Target, a GTP cyclohydrolase 1 type 2 homolog from Bacillota: MNIHMPCDIITENYLQGLLNEKFKDNPKATLKDIIDTLKEIPEYKNSIVKPVIRVGGNDDFAGKIAVLMAGGTNGGEKVFKAYFEAGVGTIICMHMPEDVRKAVVEQNIGNVIVAGHMPSDSIGINMLVEELRNRGLEVTTMSGIINKF

Starting minibinder, 92 residues: HRIRVMRSDGGRELLIEVDRDPDGDYVLIIRLEGDDDDGEEEVFEIEIKLSKREDFVELVEVIDELLRPADDDDRDEFIDALVEVYRRFFGR

Structure prediction before any mutation:
């Protein structure tokens, strides 16, 4: 039985909830609106690597937003196609290989924002660490983690 | 003092192990390894001091809460792994 990374699950849940709260009832929300929202998150704000539109444009309407970070894009362009065909307008993922991007662009059926691997992992890890510390546990963090402060 | 190596799909690895720090307390180490977008290796590591049984209970509760919207199988498998670590080092 496979275990996805806890930090990816935590990040996916956090971002999906945040974006649903802000945008799911707004049919005119654009990819620019999503990018601006993501860039307010400390891990993205403090990262050299910023969220970026890889398929679509600033003024395109986002439609239904799906955050796919907990192993959701490992299946390549077929996974993207399946989500778009199920009614998703915009997918947000950690990274996207160039060959997959070209295939998704060719299908012309939805938008993709790439949020960045390192800052996205850091969101989940920082949330875990913060909650453990709030509960009184002593937690030490090492290398690769982008602190939200 | 490694107890378990766990693997996720997609080429990233999760390691959970228990060690003793210089003070003699148990430390749970959770390490995530994987590649970043440009092929460079990412390593994230956290160490959680477990001085008493209640610390482990809080750890399990936090993991359960933060993973709650996720697929129940993924959450349960991670929790089961942590419980197995606990039994090995704090059980009989």
């Amino acid at each position: 039985m496979n275990i996805h990374m806890p930090c990816d699950i935590i990040t996916e849940n956090y971002l999906q909830g945040l974006l649903n709260e802000k945008f799911k009832d707004n049919p005119k929300a654009t990819l620019k609106d999503i990018i601006d929202t993501l860039k307010e998150i400390p891990e993205y704000k403090n990262s050299i690597v910023k969220p970026v539109i890889r398929v679509g444009g600033n003024d395109d309407f986002a439609g239904k937003i799906a955050v796919l970070m907990a192993g959701g894009t490992n299946g390549g362009e077929k996974v993207f196609k399946a989500y778009f065909e199920a009614g998703v307008g915009t997918i947000i993922c950690m990274h996207m290989p160039e060959d997959v991007r070209k295939a998704v662009v060719e299908q012309n059926i939805g938008n993709v924002i790439v949020a960045g691997h390192m800052p996205s992992d850091s969101i989940g890890i920082n949330m875990l660490v913060e909650e453990l510390r709030n509960r009184g546990l002593e937690v030490t963090t090492m290398s690769g983690i982008i602190n939200k402060f | 003092h490694r107890i378990r190596v766990m693997r996720s799909d997609g080429g990233r690895e999760l390691l959970i192990e228990v060690d003793r720090d210089p003070d003699g307390d148990y430390v749970l180490i959770i390490r995530l390894e994987g590649d970043d977008d440009d092929g460079e290796e990412e390593v994230f590591e956290i160490e959680i001091k477990l001085s008493k049984r209640e610390d482990f209970v809080e750890l399990v509760e936090v993991i359960d809460e933060l993973l709650r919207p996720a697929d129940d199988d993924d959450r349960d498998e991670f929790i089961d792994a942590l419980v197995e670590v606990y039994r090995r080092f704090f059980g009989r």

The site comprised the target's N-terminal segment, a helical face running from H117 to R135, and the strand from E138 to M142. The binder paired its fourth strand with that strand and laid its first helix against target L128, L132 and R135. All structures and outcomes here came from a prediction model, and real binding may differ. Each mutant was compared with the parent, the best design up to that point. Residues belong to the binder unless assigned to the target.

R12M/E47Q left the ranking about unchanged, and the parent was kept. Methionine gave up the salt bridges from R12 to target D8 and D121 and its hydrogen bond to target H117, suggesting that these were dispensable. Q47 preserved both the backbone bond to target T140 and the packing against target M142.

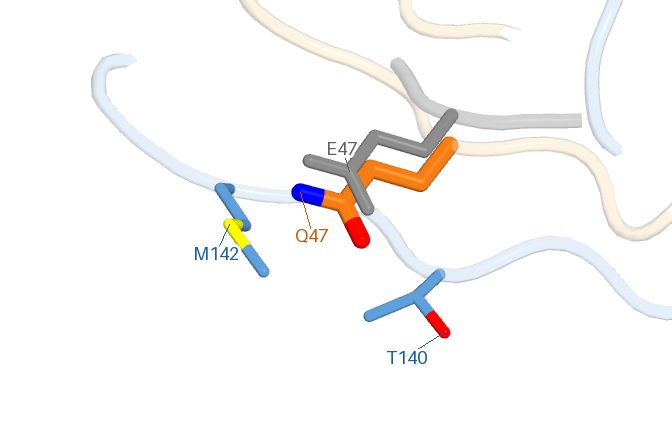
E47Q beside target T140 and M142, with the old side chain gray, the new one orange and target residues blue. Dashes in these pictures mark polar contacts in a single prediction; the text goes by what most predictions agree on, which may be fewer bonds.

D55E/L66V ranked higher and became the parent. In the first helix, the longer E55 reached target L137, which aspartate had only grazed. The smaller V66 kept target L128 but exchanged target I10 for E131. The binder shifted, and E42 gained a hydrogen bond to target H117. A better-seated helix may explain the gain, though neither replacement was tested alone.

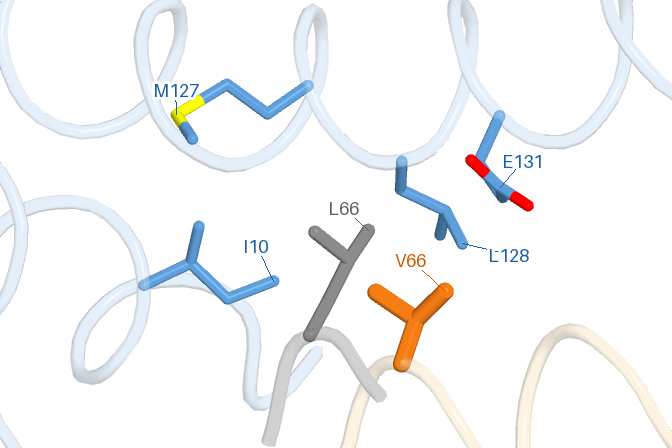
L66V with target I10, M127, L128 and E131.

Computed binding fell sharply with I30V/F78G. I30 in the third strand had rested against target M5, and F78 in the second helix against target M5 and P6. Neither smaller residue held a steady contact, and the pose moved. The target's N-terminal segment probably needed this hydrophobic support.

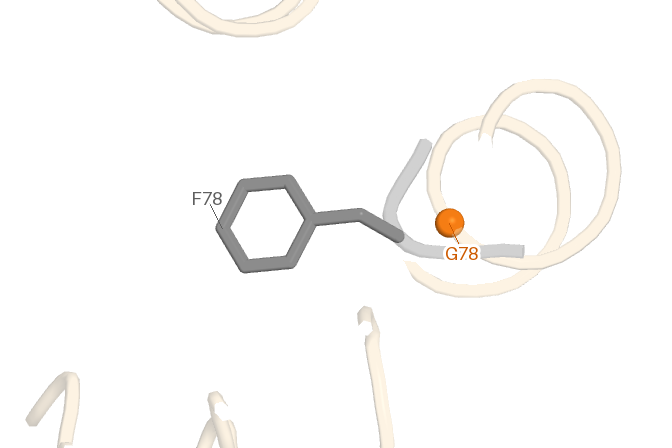
F78G, with the old binder laid onto the new pose and no target residue near enough to draw.

E47N/I63L was strongly disfavored by the calculation. N47 kept the backbone bond to target T140 but lost target M142, while L63 in the first helix made firmer contact with target L128. E45 also lost its hydrogen bond to target S143. These modest changes did not readily explain so large a drop.

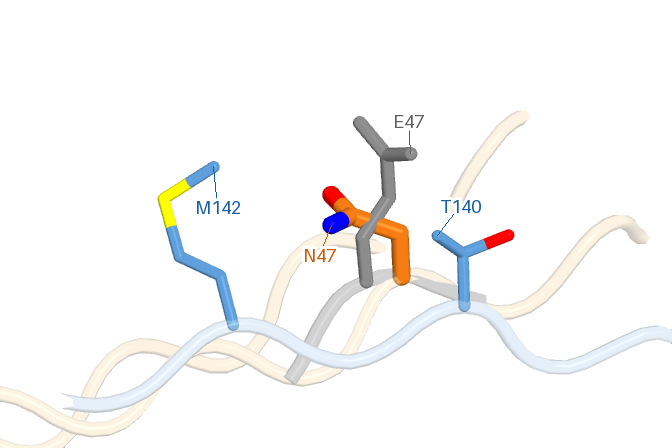
E47N with target T140 and M142.

L67E/F78L ranked lower. L67 in the first helix had covered target P6 and C7, and F78 target M5 and P6; each replacement retained only P6. A carboxylate and a smaller hydrocarbon were presumably poorer partners for this nonpolar stretch.

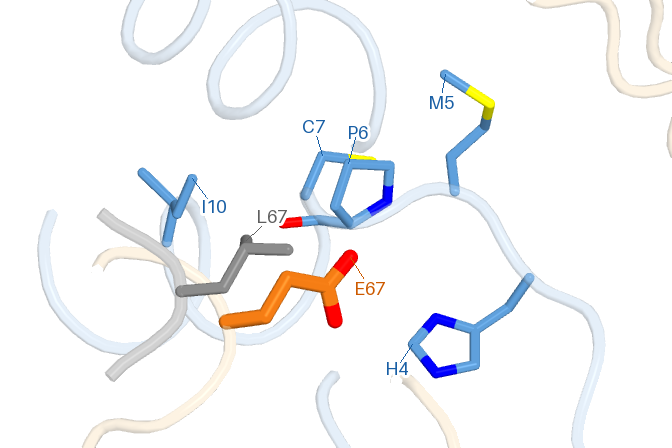
L67E with target H4, M5, P6, C7 and I10.

E55D/E77F was inferior by the score. The restored aspartate still touched target L137, but nearby L59 lost target L132. In the second helix, F77 found no steady partner where glutamate had brushed target I3. The ring thus added no packing, and the cost could not be assigned to either replacement.

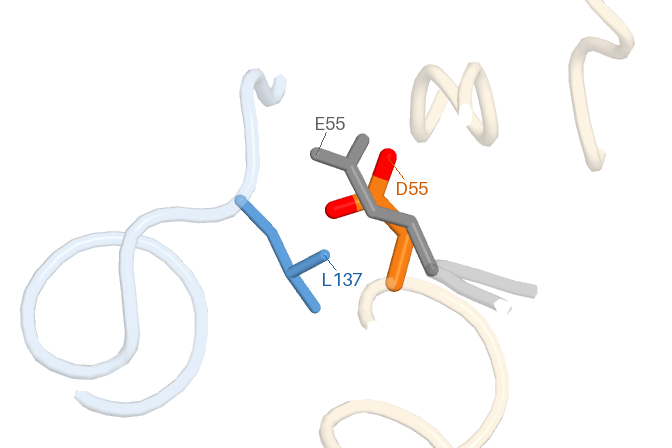
E55D beside target L137.

With E13L/L67F, computed binding went down. Position 13, in the second strand, remained at the fringe of target I3. F67 added target I10 to its contacts with P6 and C7, but P69 lost target I9 and L32 lost target I3. The larger ring may have gained its contact at the expense of other packing.

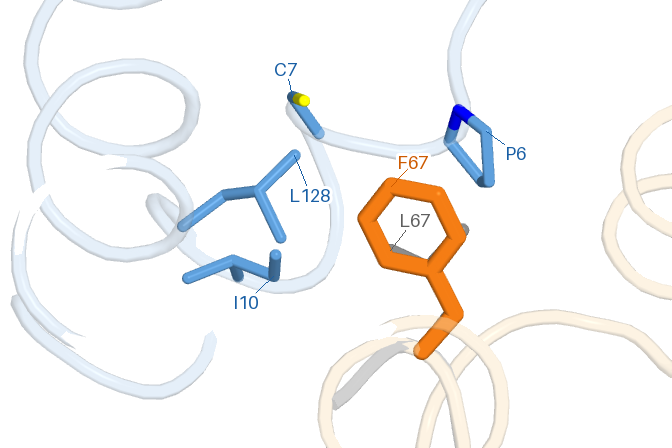
L67F with target P6, C7, I10 and L128.

The calculation disfavored D9N/A70I, a pair of loop replacements. N9 stayed against target I3 and added a hydrogen bond to the backbone of target M1. I70 pressed on target P6 and I9, which alanine had scarcely reached, while P69 lost target I9. The added contacts did not account for the decline.

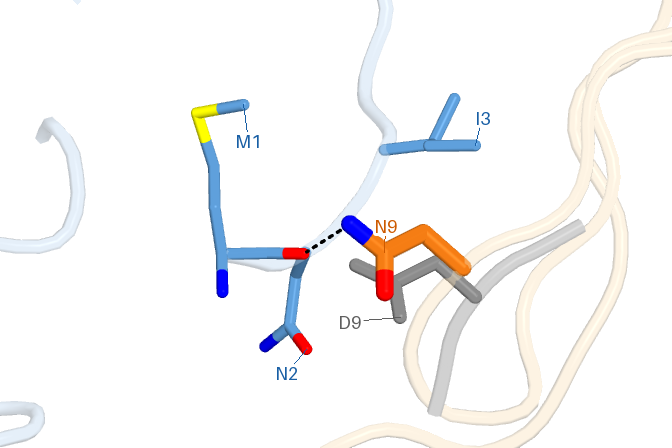
D9N with target M1, N2 and I3.

E13Q/R75E also ranked below the parent. Position 13 stayed marginal to target I3, as did position 75, in the second helix, to target P6. P69 again lost target I9. With so little changed at the replaced positions, the cause was unclear.

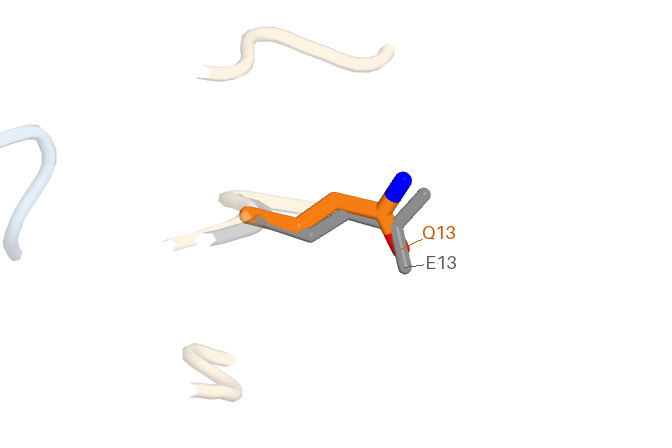
E13Q, with no target residue close enough to be shown.

E45K/V62S was far inferior by the score. K45 maintained the strand pairing with target M142 but lost glutamate's hydrogen bond to target S143. In the first helix, S62 formed a hydrogen bond to target R135 but surrendered valine's packing against target L132. The new polar contact apparently could not offset these losses.

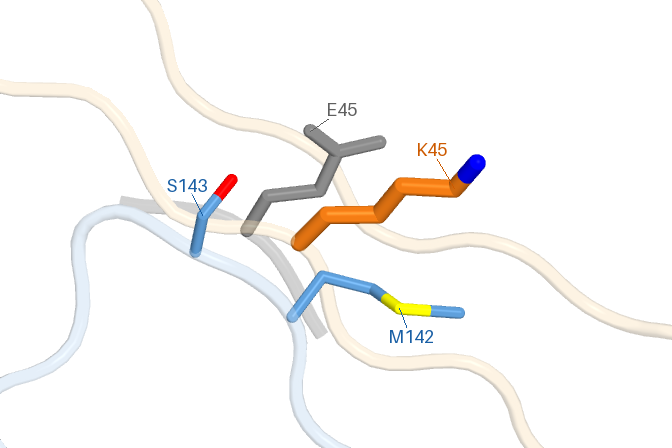
E45K with target M142 and S143.

L14K/F44V ranked far lower, and the model could not place it with confidence. L14 in the second strand had only skimmed target I3, whereas F44 in the fourth had nestled among target M118, D121, I125, G144 and I145. Valine was probably too small for that pocket, although the new lysine may have contributed.

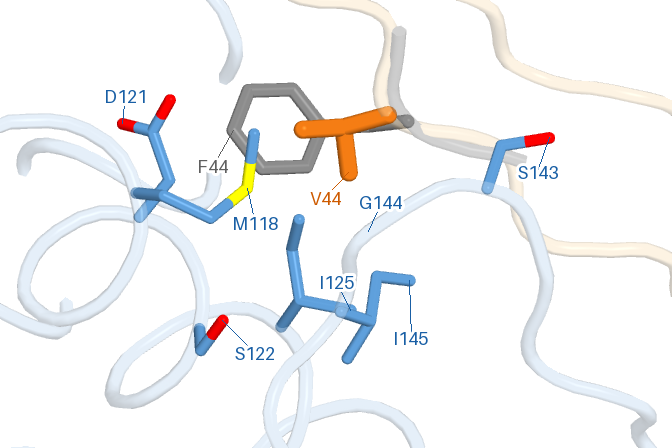
F44V with target M118, D121, S122, I125, S143, G144 and I145.

R12N/E42Y was favored by the calculation and became the parent. Arginine had by then only brushed target I3 and H4; N12 packed against target I3 and hydrogen-bonded to its backbone, as D9 now did too. Y42 lost the hydrogen bond to target H117 but kept the packing on H117 and M118, and removed a negative charge from beside target D121. Backbone recognition, relief of repulsion or both may have helped.

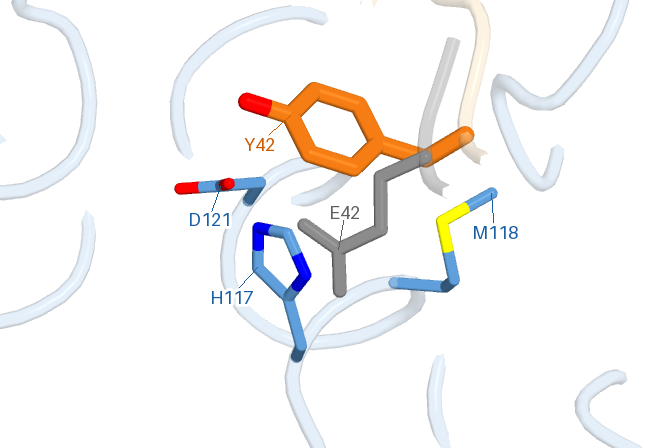
E42Y with target H117, M118 and D121.

Computed binding declined with D9Q/P69R. The longer Q9 moved its hydrogen bond and packing from target I3 to M1. R69 abandoned proline's contact with target I9 and only approached target E131. Both loops seemed to fit the N-terminal segment better with their original, compact residues.

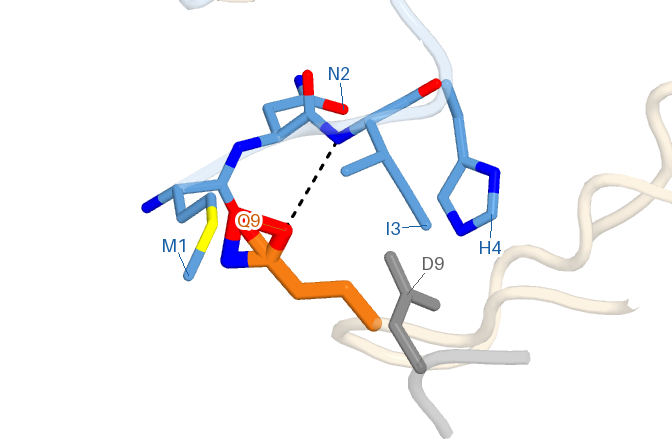
D9Q with target M1, N2, I3 and H4.

L59K/I63R was heavily disfavored and yielded no reliable placement. In the first helix, L59 had lain against target L132 and L137, with I63 at the margin of target L128 and L132. Two positive charges facing these leucines would probably be costly to bury and might also disturb the binder's fold.

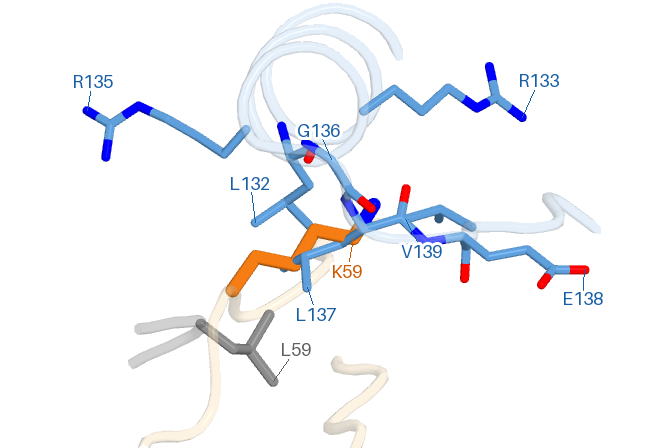
L59K, laid onto the parent's pose, with target L132, R133, R135, G136, L137, E138 and V139.

L50M/E58D ranked about level with the parent, which was retained. Position 50, in the fourth strand, stayed at the edge of target L137, and shortening E58 in the first helix removed a faint contact with target R135. Both positions appeared peripheral.

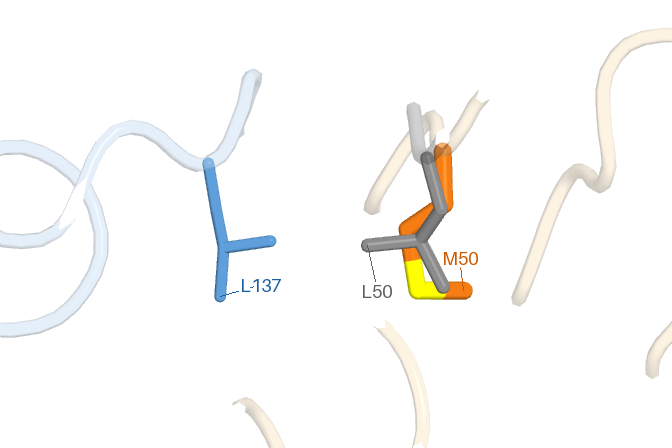
L50M beside target L137.

V62E/E77N made little difference to computed binding and was not adopted. Unlike the earlier serine, E62 preserved packing on target L132. It also formed a salt bridge with target R135, though close to the like charge of target E131. N77 lost glutamate's contacts with target M1 and I3. Gains and losses may have cancelled.

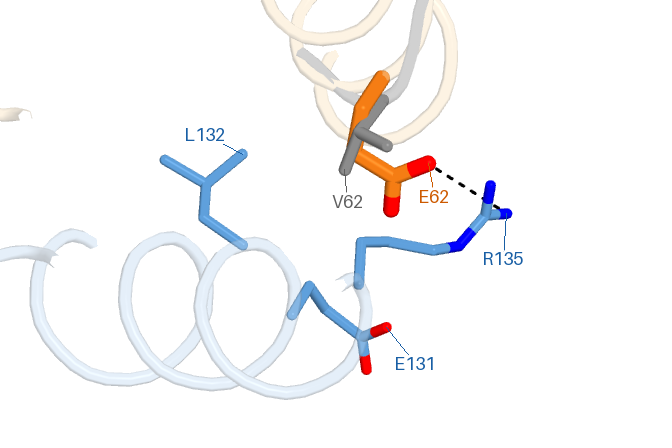
V62E with target E131, L132 and R135.

S8M/E47W ranked much lower. M8 in the first strand reached target N2, and W47 kept its backbone bond while spreading over target T140 and M142. The binder shifted, however, and despite new hydrogen bonds elsewhere, D9 lost target I3 and V43 lost target S143. The extra bulk may have forced a poorer overall fit.

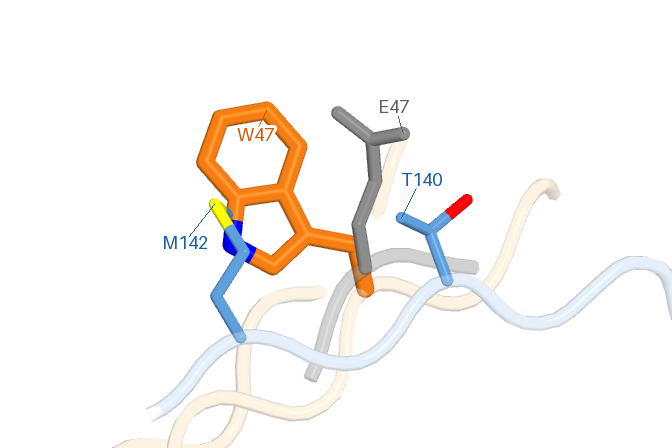
E47W with target T140 and M142.

K49N/D73M was markedly inferior by the score, with no dependable pose. K49 had paired its backbone with target E138 and packed against that residue, while D73 in the second helix had hardly touched target M1. Asparagine, uncharged and less suited to strands, may have weakened the pairing, but its effect was not isolated.

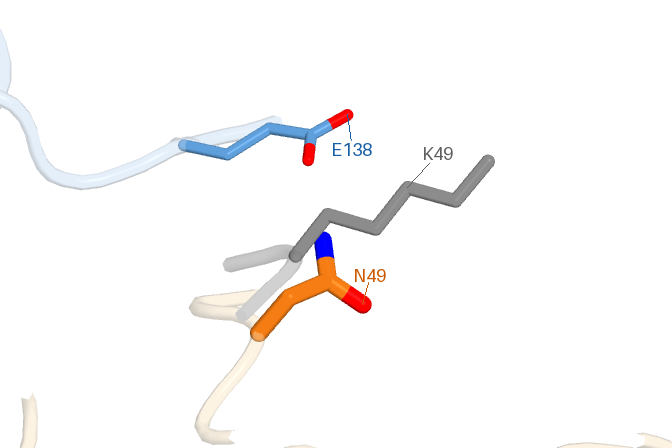
K49N beside target E138.

The best design carried R12N/E42Y/D55E/L66V. It ranked far above the start, and its predicted interface was confident.

Final sequence: HRIRVMRSDGGNELLIEVDRDPDGDYVLIIRLEGDDDDGEEYVFEIEIKLSKREEFVELVEVIDEVLRPADDDDRDEFIDALVEVYRRFFGR

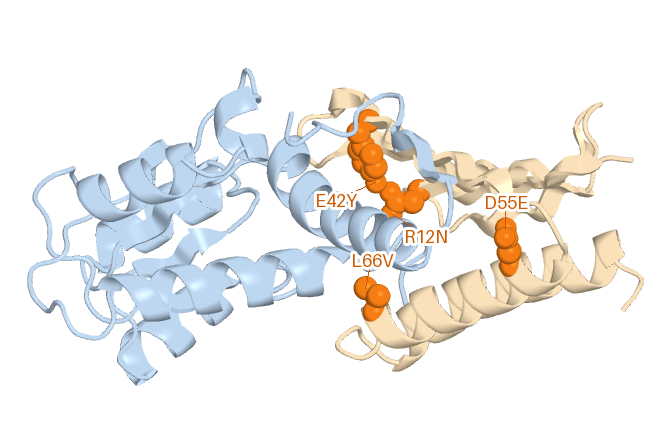
The final complex, with the target pale blue, the binder pale orange and side chains that differ from the start as orange spheres.

The predictions favored a binder that paired its backbone with the target from E138 to G144. Along that strand, the preferred residues were a large aromatic at 44 for the pocket by target M118 and I125, glutamate at 45 for target S143, glutamate or glutamine at 47, and lysine at 49 opposite target E138. The first helix fared best with hydrophobic L59 and V66 against the target's leucines, E55 reaching target L137, and a residue at 62 able to pack on target L132. The target's N-terminal segment was best served by nonpolar I30, L67, P69 and F78, with short polar residues at 9 and 12 bonding to the backbone of target I3. Neutral Y42 suited the surroundings of target D121.

Since replacements came in pairs, these preferences remained inferences. The calculations argued against shrinking F44 or F78, placing charges at 59, 63 or 67, and adding bulk merely to gain contacts.